Mutational analysis of a nanobody designed against a head-to-tail stopper

The target was the head-to-tail stopper from Caudoviricetes, with the sequence: MSKATTIHNATAQALVVDSVGHIVGGGETADITIDAVTYRLIENGSIIVIEQPKPERESDSKTKRASRRSDADEKNGD

The starting nanobody, numbered sequentially along the chain, was: QVQLVETGGGLVQPGGSLRLSCTASGFTDIFLHLTWYRQAPGKQRELVAVIVSILGKSNYTDSVRGRFTISRDNTKNMVYLQMNSLKPEDTAVYYCNVLLSDSWGQGTQVTVSS

Co-folded model of the target and the binder:
Amino acid sequence: MSKATTIHNATAQALVVDSVGHIVGGGETADITIDAVTYRLIENGSIIVIEQPKPERESDSKTKRASRRSDADEKNGD
Amino acid sequence: QVQLVETGGGLVQPGGSLRLSCTASGFTDIFLHLTWYRQAPGKQRELVAVIVSILGKSNYTDSVRGRFTISRDNTKNMVYLQMNSLKPEDTAVYYCNVLLSDSWGQGTQVTVSS
């Protein structure tokens, strides 16, 4: 389904953080599905995105990245 | 552009009940998310409850969950807050507002005292 995004309520007060009515306390974090209400709060500084799902690792077979990165396999294992 | 007027406050004993009303005084998208907040003397305004306009779902902060019920009557552009099992800590001026609005009315005083 939709992926959750970790957000932080940067205010001192509980906020309604999305269109479905989730409430996050002041200074707290939560995992929510971001929507239009959330974006307005991000825009005005009340909500900060502090961690997002790892979109690229979903299918490690990212073809364009994998094929090109042979040189950058710098990696290093991580 | 929308003005919301709060009524229904009063003095009540602990354990009592009150129902607050929020009336829109202009035409607007009253179907937006509507909220109740409260502010006790010397404290910051705090969220109490929200009702999501499209789904009619409600949510509450933990301090009031199970005791307060937010509801709406879309045919009258009204939102209500039913407050049961009131405690002295619920004493505050209560405000309704559209979610994310900076425009506040005068509120309605609720005093819970024995």

All structures were computed models, and the binding outcomes drawn from them were predictions rather than measurements.

(1) The first mutant carried L99I in CDR3, where the binder's Leu99 lay against target Val16 and Val37. The modelled interface deteriorated, and the starting design remained the parent sequence. No reliable binding arrangement emerged. Isoleucine matches leucine in size but branches nearer the backbone, so side-chain shape probably mattered here.

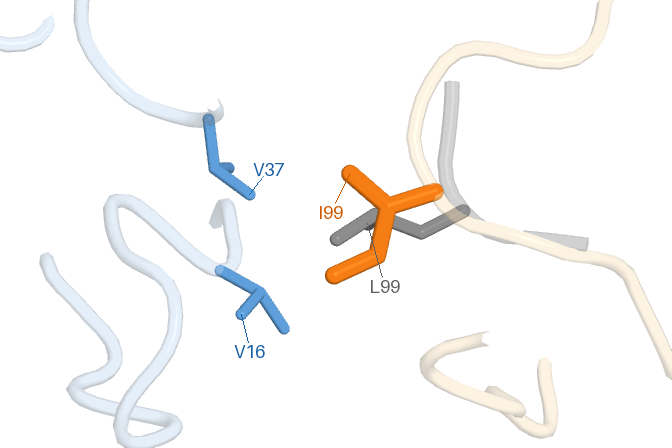
L99I beside target Val16 and Val37, with the old side chain in gray, the new one in orange and target residues in blue. Here and below, any dashes link polar atoms that lie close in one sampled model; the text counts only contacts that most of the models share.

(2) L32N in CDR1 and L55S in CDR2 replaced two leucines that had no consistent contact with the target. Computed binding went down, and the pair was discarded. The mutant could not be placed with confidence, a result that the parent's contacts did not explain.

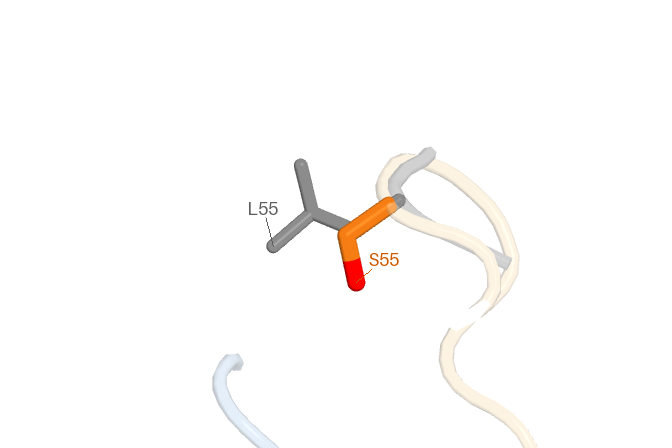
L55S, with no target residue near enough to be drawn.

(3) L100F altered the CDR3 leucine that rested on Arg40 and Leu41 of a target helix. The modelled interface improved, and this mutant became the parent sequence. Phe100 kept both contacts and also reached target Val37, although binder Val52 lost touch with target Ser19. The larger, flat ring probably covered more of the helix's nonpolar surface.

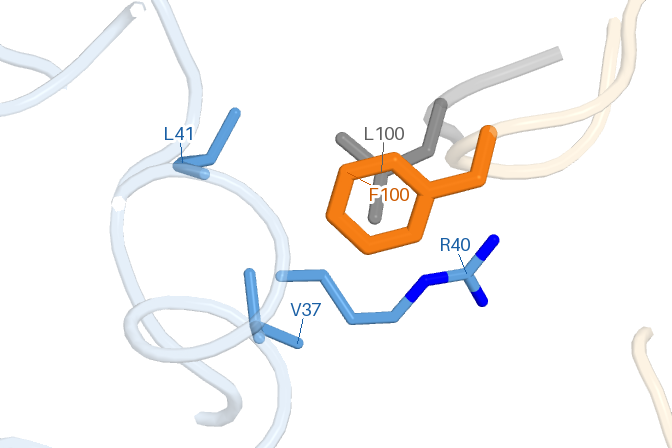
L100F with target Val37, Arg40 and Leu41.

(4) L34M in CDR1 was combined with S53P in CDR2; neither original residue engaged the target steadily. The pair was predicted to be helpful and was carried forward. The new residues also stayed out of regular contact. Proline may have stiffened CDR2, but the gain could not be assigned to either mutation.

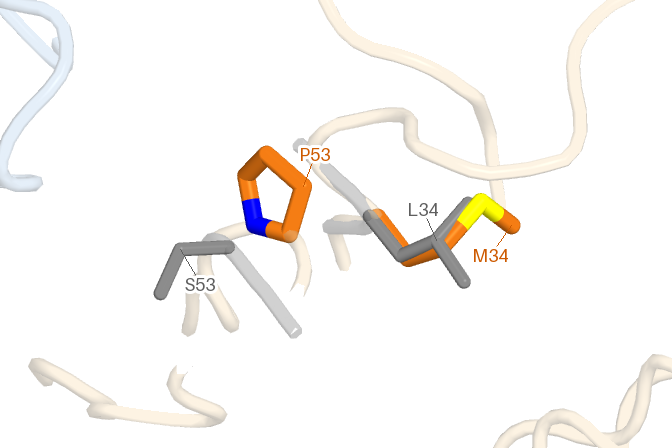
L34M and S53P, with no target residue within drawing range.

(5) L99T and F100V changed the CDR3 pair that together covered target Val16, Val37, Arg40 and Leu41. Computed binding went down sharply, so the parent sequence was retained. No dependable complex was obtained. Both replacements were shorter, and threonine added polarity, which plausibly left this largely hydrophobic patch poorly covered.

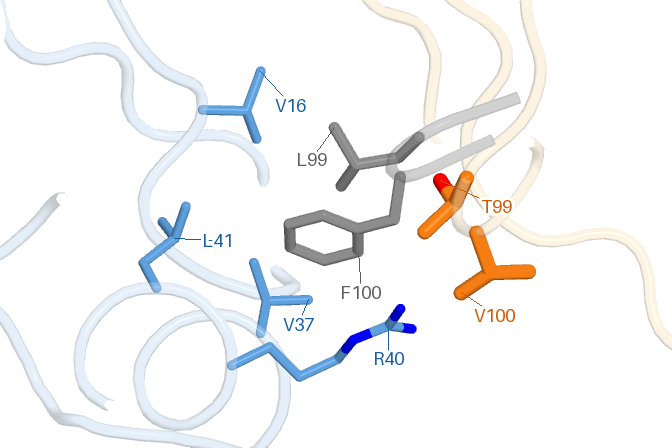
L99T and F100V laid onto the parent's pose, with target Val16, Val37, Arg40 and Leu41.

(6) V50P and N59G both fell in CDR2. Val50 touched target Val16 and Ile23, while Asn59 met target Ile23 and hydrogen-bonded to the backbone of Gly21. The combination was predicted to be very harmful and was dropped. Its binding mode was unresolved. Proline removes a backbone hydrogen-bond donor and glycine adds flexibility, so either could have unsettled this face of the nanobody.

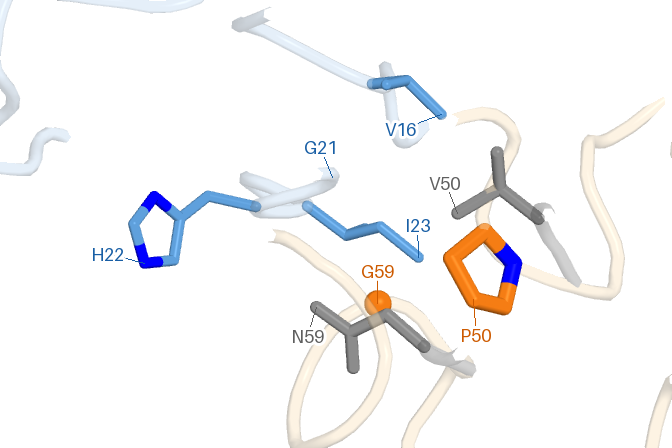
V50P and N59G laid onto the parent's pose, with target Val16, Gly21, His22 and Ile23.

(7) L99I and F100L were made where Leu99 contacted target Val16 and Val37, and Phe100 contacted target Val37, Arg40 and Leu41. The modelled interface deteriorated greatly, and neither mutation was kept. The nanobody found no convincing position. In line with mutants 1 and 3, hydrophobicity alone seemed insufficient without a matching shape.

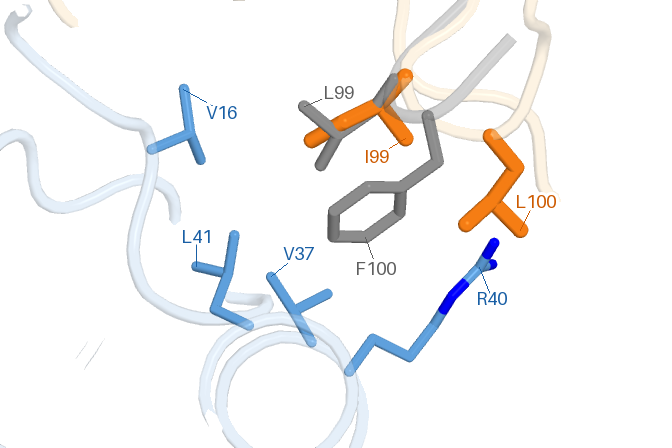
L99I and F100L superimposed on the parent's pose, with target Val16, Val37, Arg40 and Leu41.

(8) N59F alone replaced the asparagine that bonded to the target's Gly21 backbone and leaned on Ile23. Computed binding went down steeply, and the mutation was rejected. No trustworthy arrangement was found. A phenyl ring cannot supply that hydrogen bond and may also have crowded the target loop.

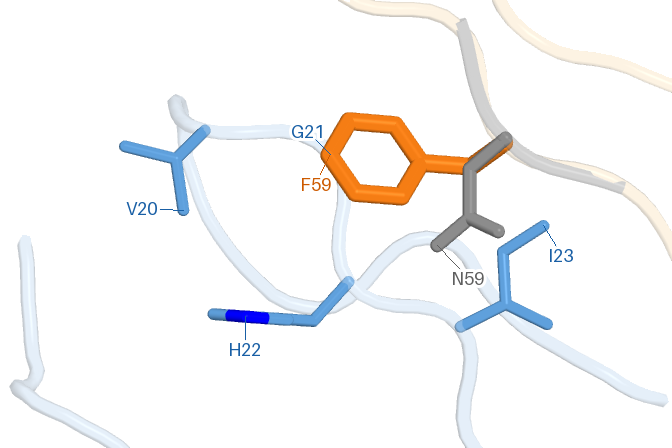
N59F laid onto the parent's pose, with target Val20, Gly21, His22 and Ile23.

(9) N59S placed a smaller polar residue at the same site, next to target Gly21 and Ile23. It was predicted to be harmful, and Asn59 stayed. Serine preserved both the hydrogen bond and the Ile23 contact, while target Val20 exchanged binder Val52 for Leu55. The shorter side chain may have required a less favorable seating of CDR2.

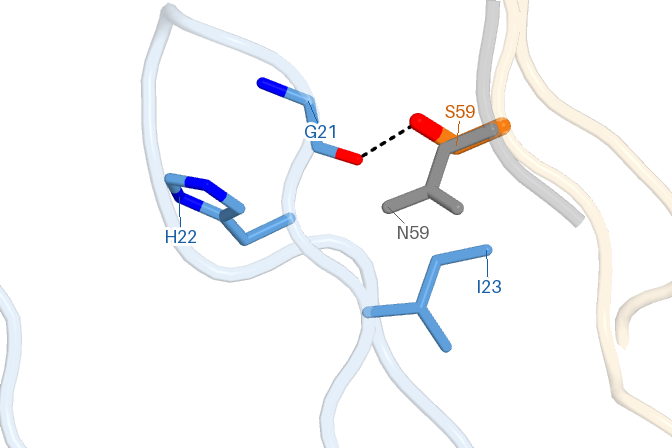
N59S with target Gly21, His22 and Ile23.

(10) V52R and N59F altered the CDR2 residues that met target Val20 and the Gly21–Ile23 stretch, respectively. The modelled interface deteriorated severely, leaving the parent sequence unchanged. The mutant's placement was uncertain. Because N59F had caused a large loss by itself, little could be inferred about the arginine.

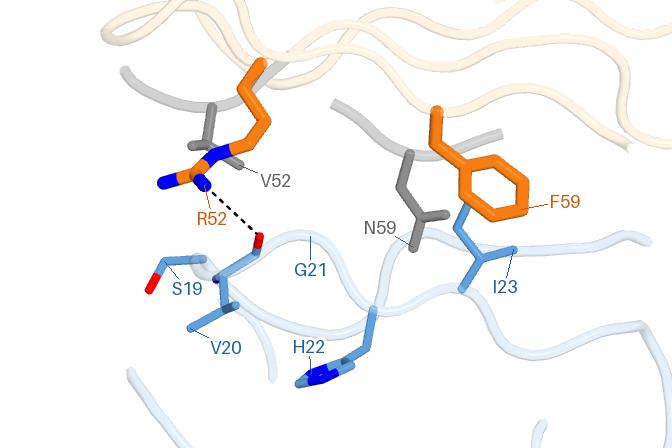
V52R and N59F with the target segment from Ser19 to Ile23.

(11) L99D and F100W replaced the leucine on target Val16 and Val37 and the phenylalanine on the target helix. This pair was predicted to be strongly harmful and was set aside. New contacts could not be assigned reliably. Burying a carboxylate against valines would probably be costly, and any effect of tryptophan's bulk could not be separated from it.

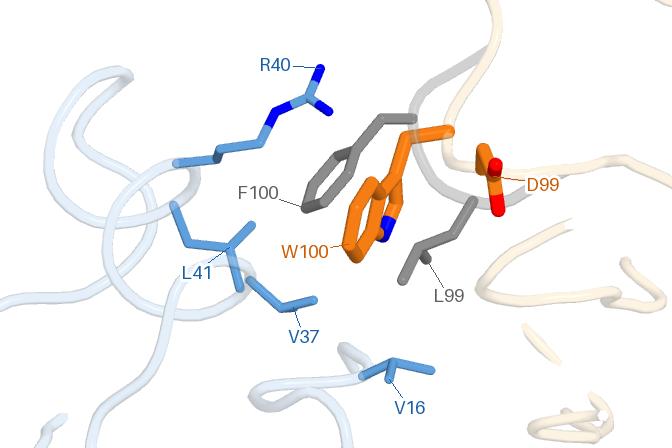
L99D and F100W laid onto the parent's pose, with target Val16, Val37, Arg40 and Leu41.

(12) T28S changed a CDR1 residue without a steady target partner, and F100Y added a hydroxyl to the ring contacting target Val37, Arg40 and Leu41. Together they were predicted to be harmless but offered no clear gain, so the parent sequence stood. Tyr100 retained Val37 and Arg40 but not Leu41, and a hydrogen bond from binder Gln44 to target Gln13 was lost. Keeping the aromatic ring probably accounted for the tolerance.

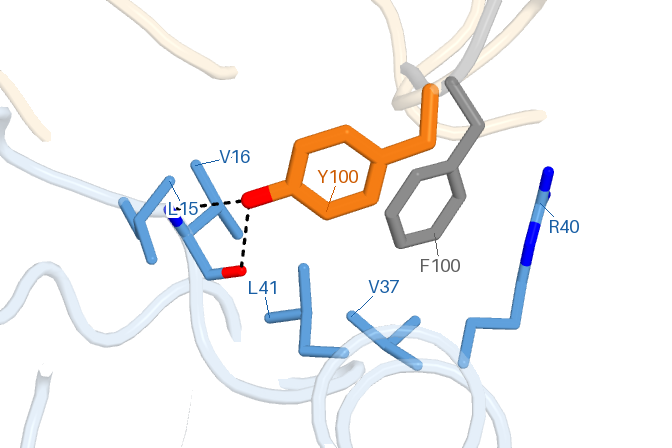
F100Y with target Leu15, Val16, Val37, Arg40 and Leu41.

(13) N59K and L99S affected two sites, Asn59 at target Gly21 and Ile23, and Leu99 at target Val16 and Val37. Computed binding went down markedly, and both were discarded. No well-defined complex resulted. Lysine may have been too long for the backbone hydrogen bond, and serine too small and polar for the valines.

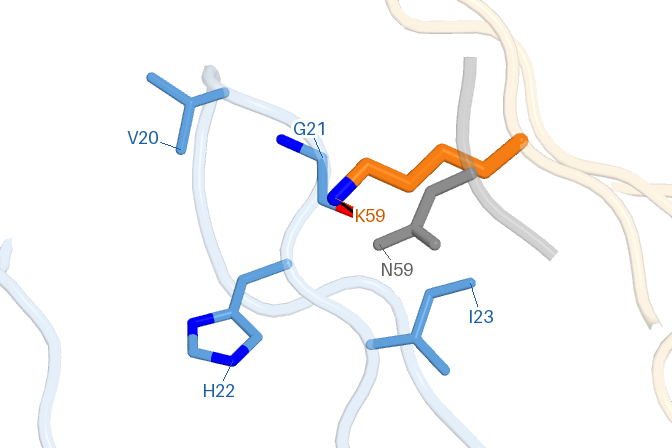
N59K with target Val20, Gly21, His22 and Ile23.

(14) P53S and F100L restored two starting residues. Pro53 had no regular target contact, whereas Phe100 spanned target Val37, Arg40 and Leu41. The modelled interface deteriorated substantially, and the reversions were not adopted. Leu100 reached only Val37 and Arg40, and Ser53 gained no partner. Reduced coverage of the helix was a likely cause, although losing the proline may have contributed.

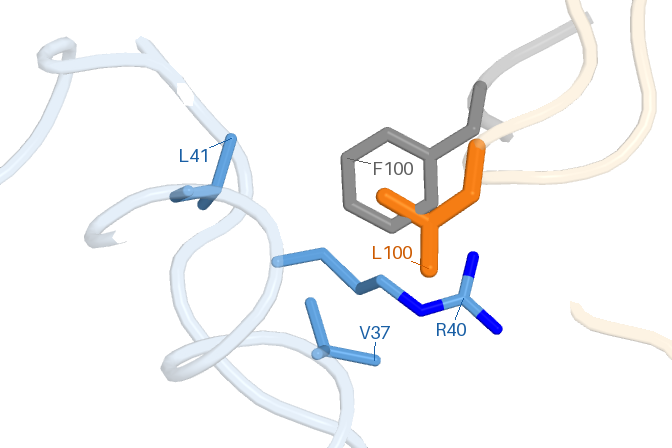
F100L with target Val37, Arg40 and Leu41.

(15) N59T and F100M exchanged the asparagine bonded to target Gly21 and the ring lying on the target helix. The mutations were predicted to be highly harmful and went no further. The binding geometry remained undetermined. Threonine's branching or methionine's flexibility could have spoiled the fit, but neither was tested alone.

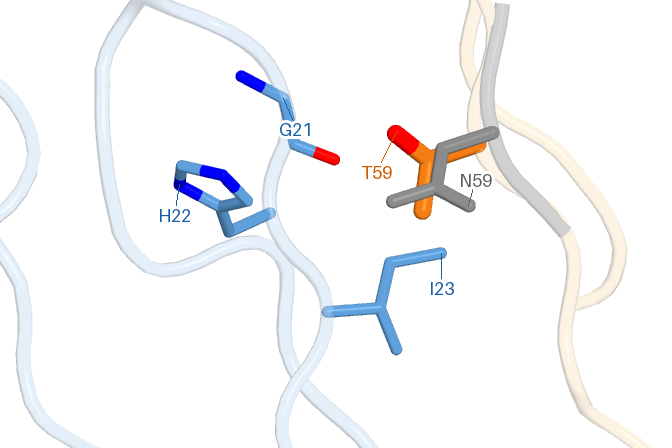
N59T superimposed on the parent's pose, with target Gly21, His22 and Ile23.

(16) V52M lengthened the side chain touching target Val20, while L99P replaced the one touching target Val16 and Val37. Computed binding went down by a wide margin, and the parent sequence was kept. The mutant lacked a credible orientation on the target. Proline may have distorted CDR3 as well as removing leucine's contacts; the role of methionine was unclear.

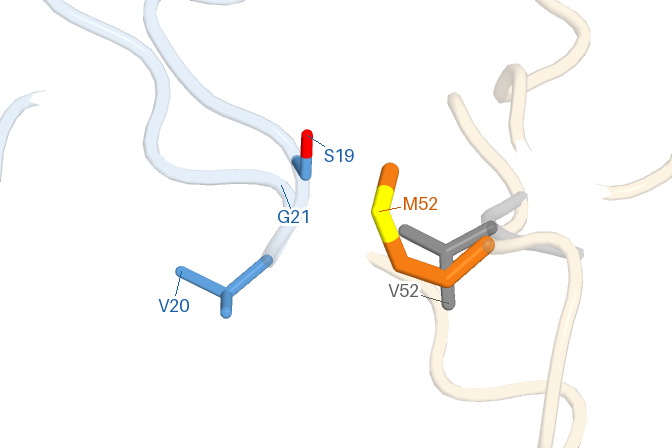
V52M with target Ser19, Val20 and Gly21.

(17) H33F and V52F introduced two phenyl rings. His33 in CDR1 had rested against target Ser19 and hydrogen-bonded to its backbone, and Val52 had contacted target Val20. The modelled interface deteriorated sharply, so neither was retained. No reliable contacts could be read. Loss of the hydrogen bond and crowding of the target loop were both plausible causes.

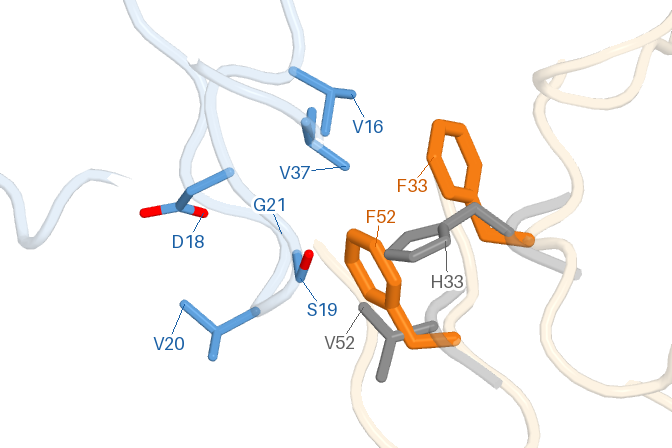
H33F and V52F laid onto the parent's pose, with target residues including Asp18, Ser19, Val20 and Gly21.

(18) V50T and V52N put polar groups in place of the valines contacting target Val16 and Ile23, and target Val20, respectively. The pair was predicted to be very harmful and was rejected. Thr50 kept only Val16, and Asn52 traded Val20 for a hydrogen bond to the target's Ser19 backbone. Elsewhere, binder Asp29 formed a salt bridge with target Arg40, binder His33 reached Val16, and binder Leu47 lost target Leu15. The new polar interactions apparently did not repay the lost hydrophobic contact.

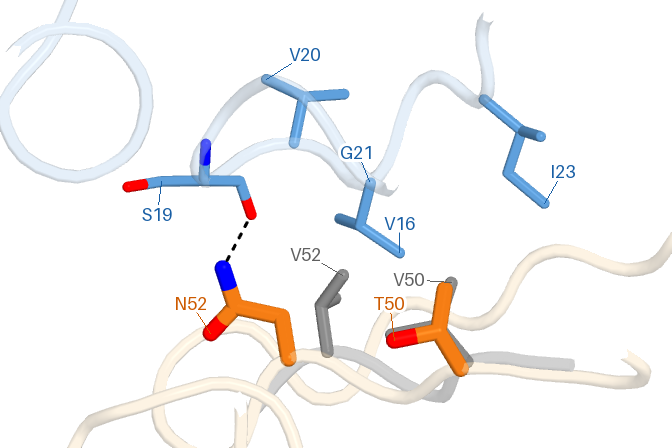
V50T and V52N with target Val16, Ser19, Val20, Gly21 and Ile23.

(19) D29I and M34L changed two CDR1 residues that had no persistent target contact in the parent sequence. Computed binding went up, and both mutations were adopted. Neither new residue touched the target consistently, so direct contacts did not explain the gain. An effect on loop conformation was possible, but could not be traced to either mutation.

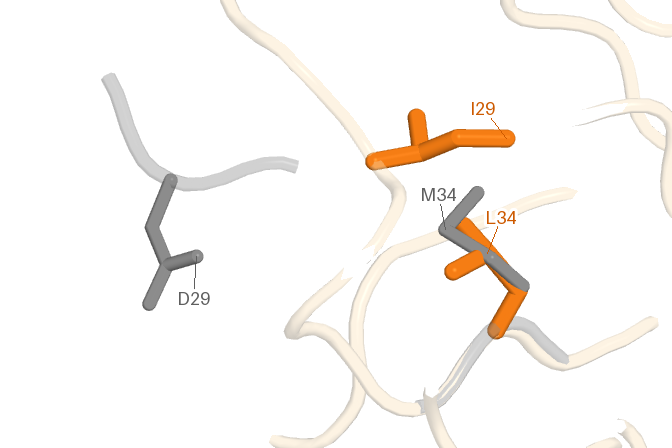
D29I and M34L, with the parent laid onto the mutant's pose and no target residue near enough to be drawn.

Mutant 19 was the best design overall, differing from the start by D29I, S53P and L100F. Its predicted binding was far better than that of the starting nanobody, although the interface was modelled with only moderate confidence. Its sequence was: QVQLVETGGGLVQPGGSLRLSCTASGFTIIFLHLTWYRQAPGKQRELVAVIVPILGKSNYTDSVRGRFTISRDNTKNMVYLQMNSLKPEDTAVYYCNVLFSDSWGQGTQVTVSS

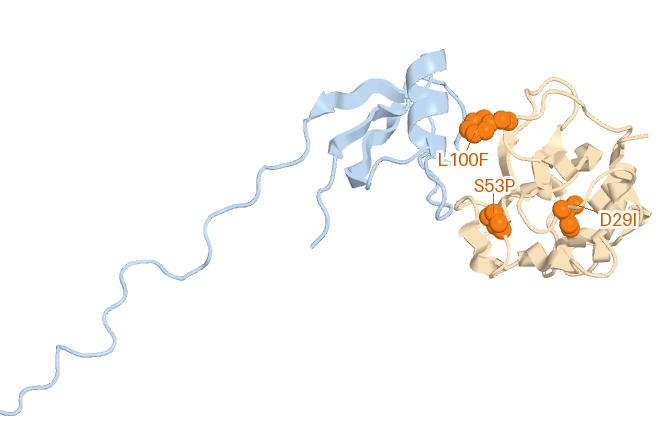
The final complex, with the target in pale blue, the binder in pale orange and the side chains of D29I, S53P and L100F as orange spheres.

Taken together, the predictions favored closely fitted hydrophobic side chains, supported by a few hydrogen bonds. In CDR3, they favored leucine at position 99 against target Val16 and Val37, and phenylalanine at position 100 across target Val37, Arg40 and Leu41, with tyrosine apparently tolerated. Along the target loop, the preferred binder residues were the compact Val50, on Val16, Gly21 and Ile23, and Val52, on Val20. Binder His33 and Asn59 supplied hydrogen bonds to the backbone of target Ser19 and Gly21. The framework also took part, although it was never mutated: Leu47 covered target Leu15, Val16 and Ile23, and Gln44 bonded to target Gln13.

The predictions disfavored even isoleucine at position 99, leucine in place of the ring at 100, and phenylalanine or serine at 59. On the weaker evidence of paired mutations, they also argued against polar residues or proline at 50 and 99, bulky or polar residues at 52, and loss of the hydrogen-bonding side chain at 33. Beyond the ring at position 100, the predicted gains came from keeping the contact residues intact while varying CDR positions outside the interface.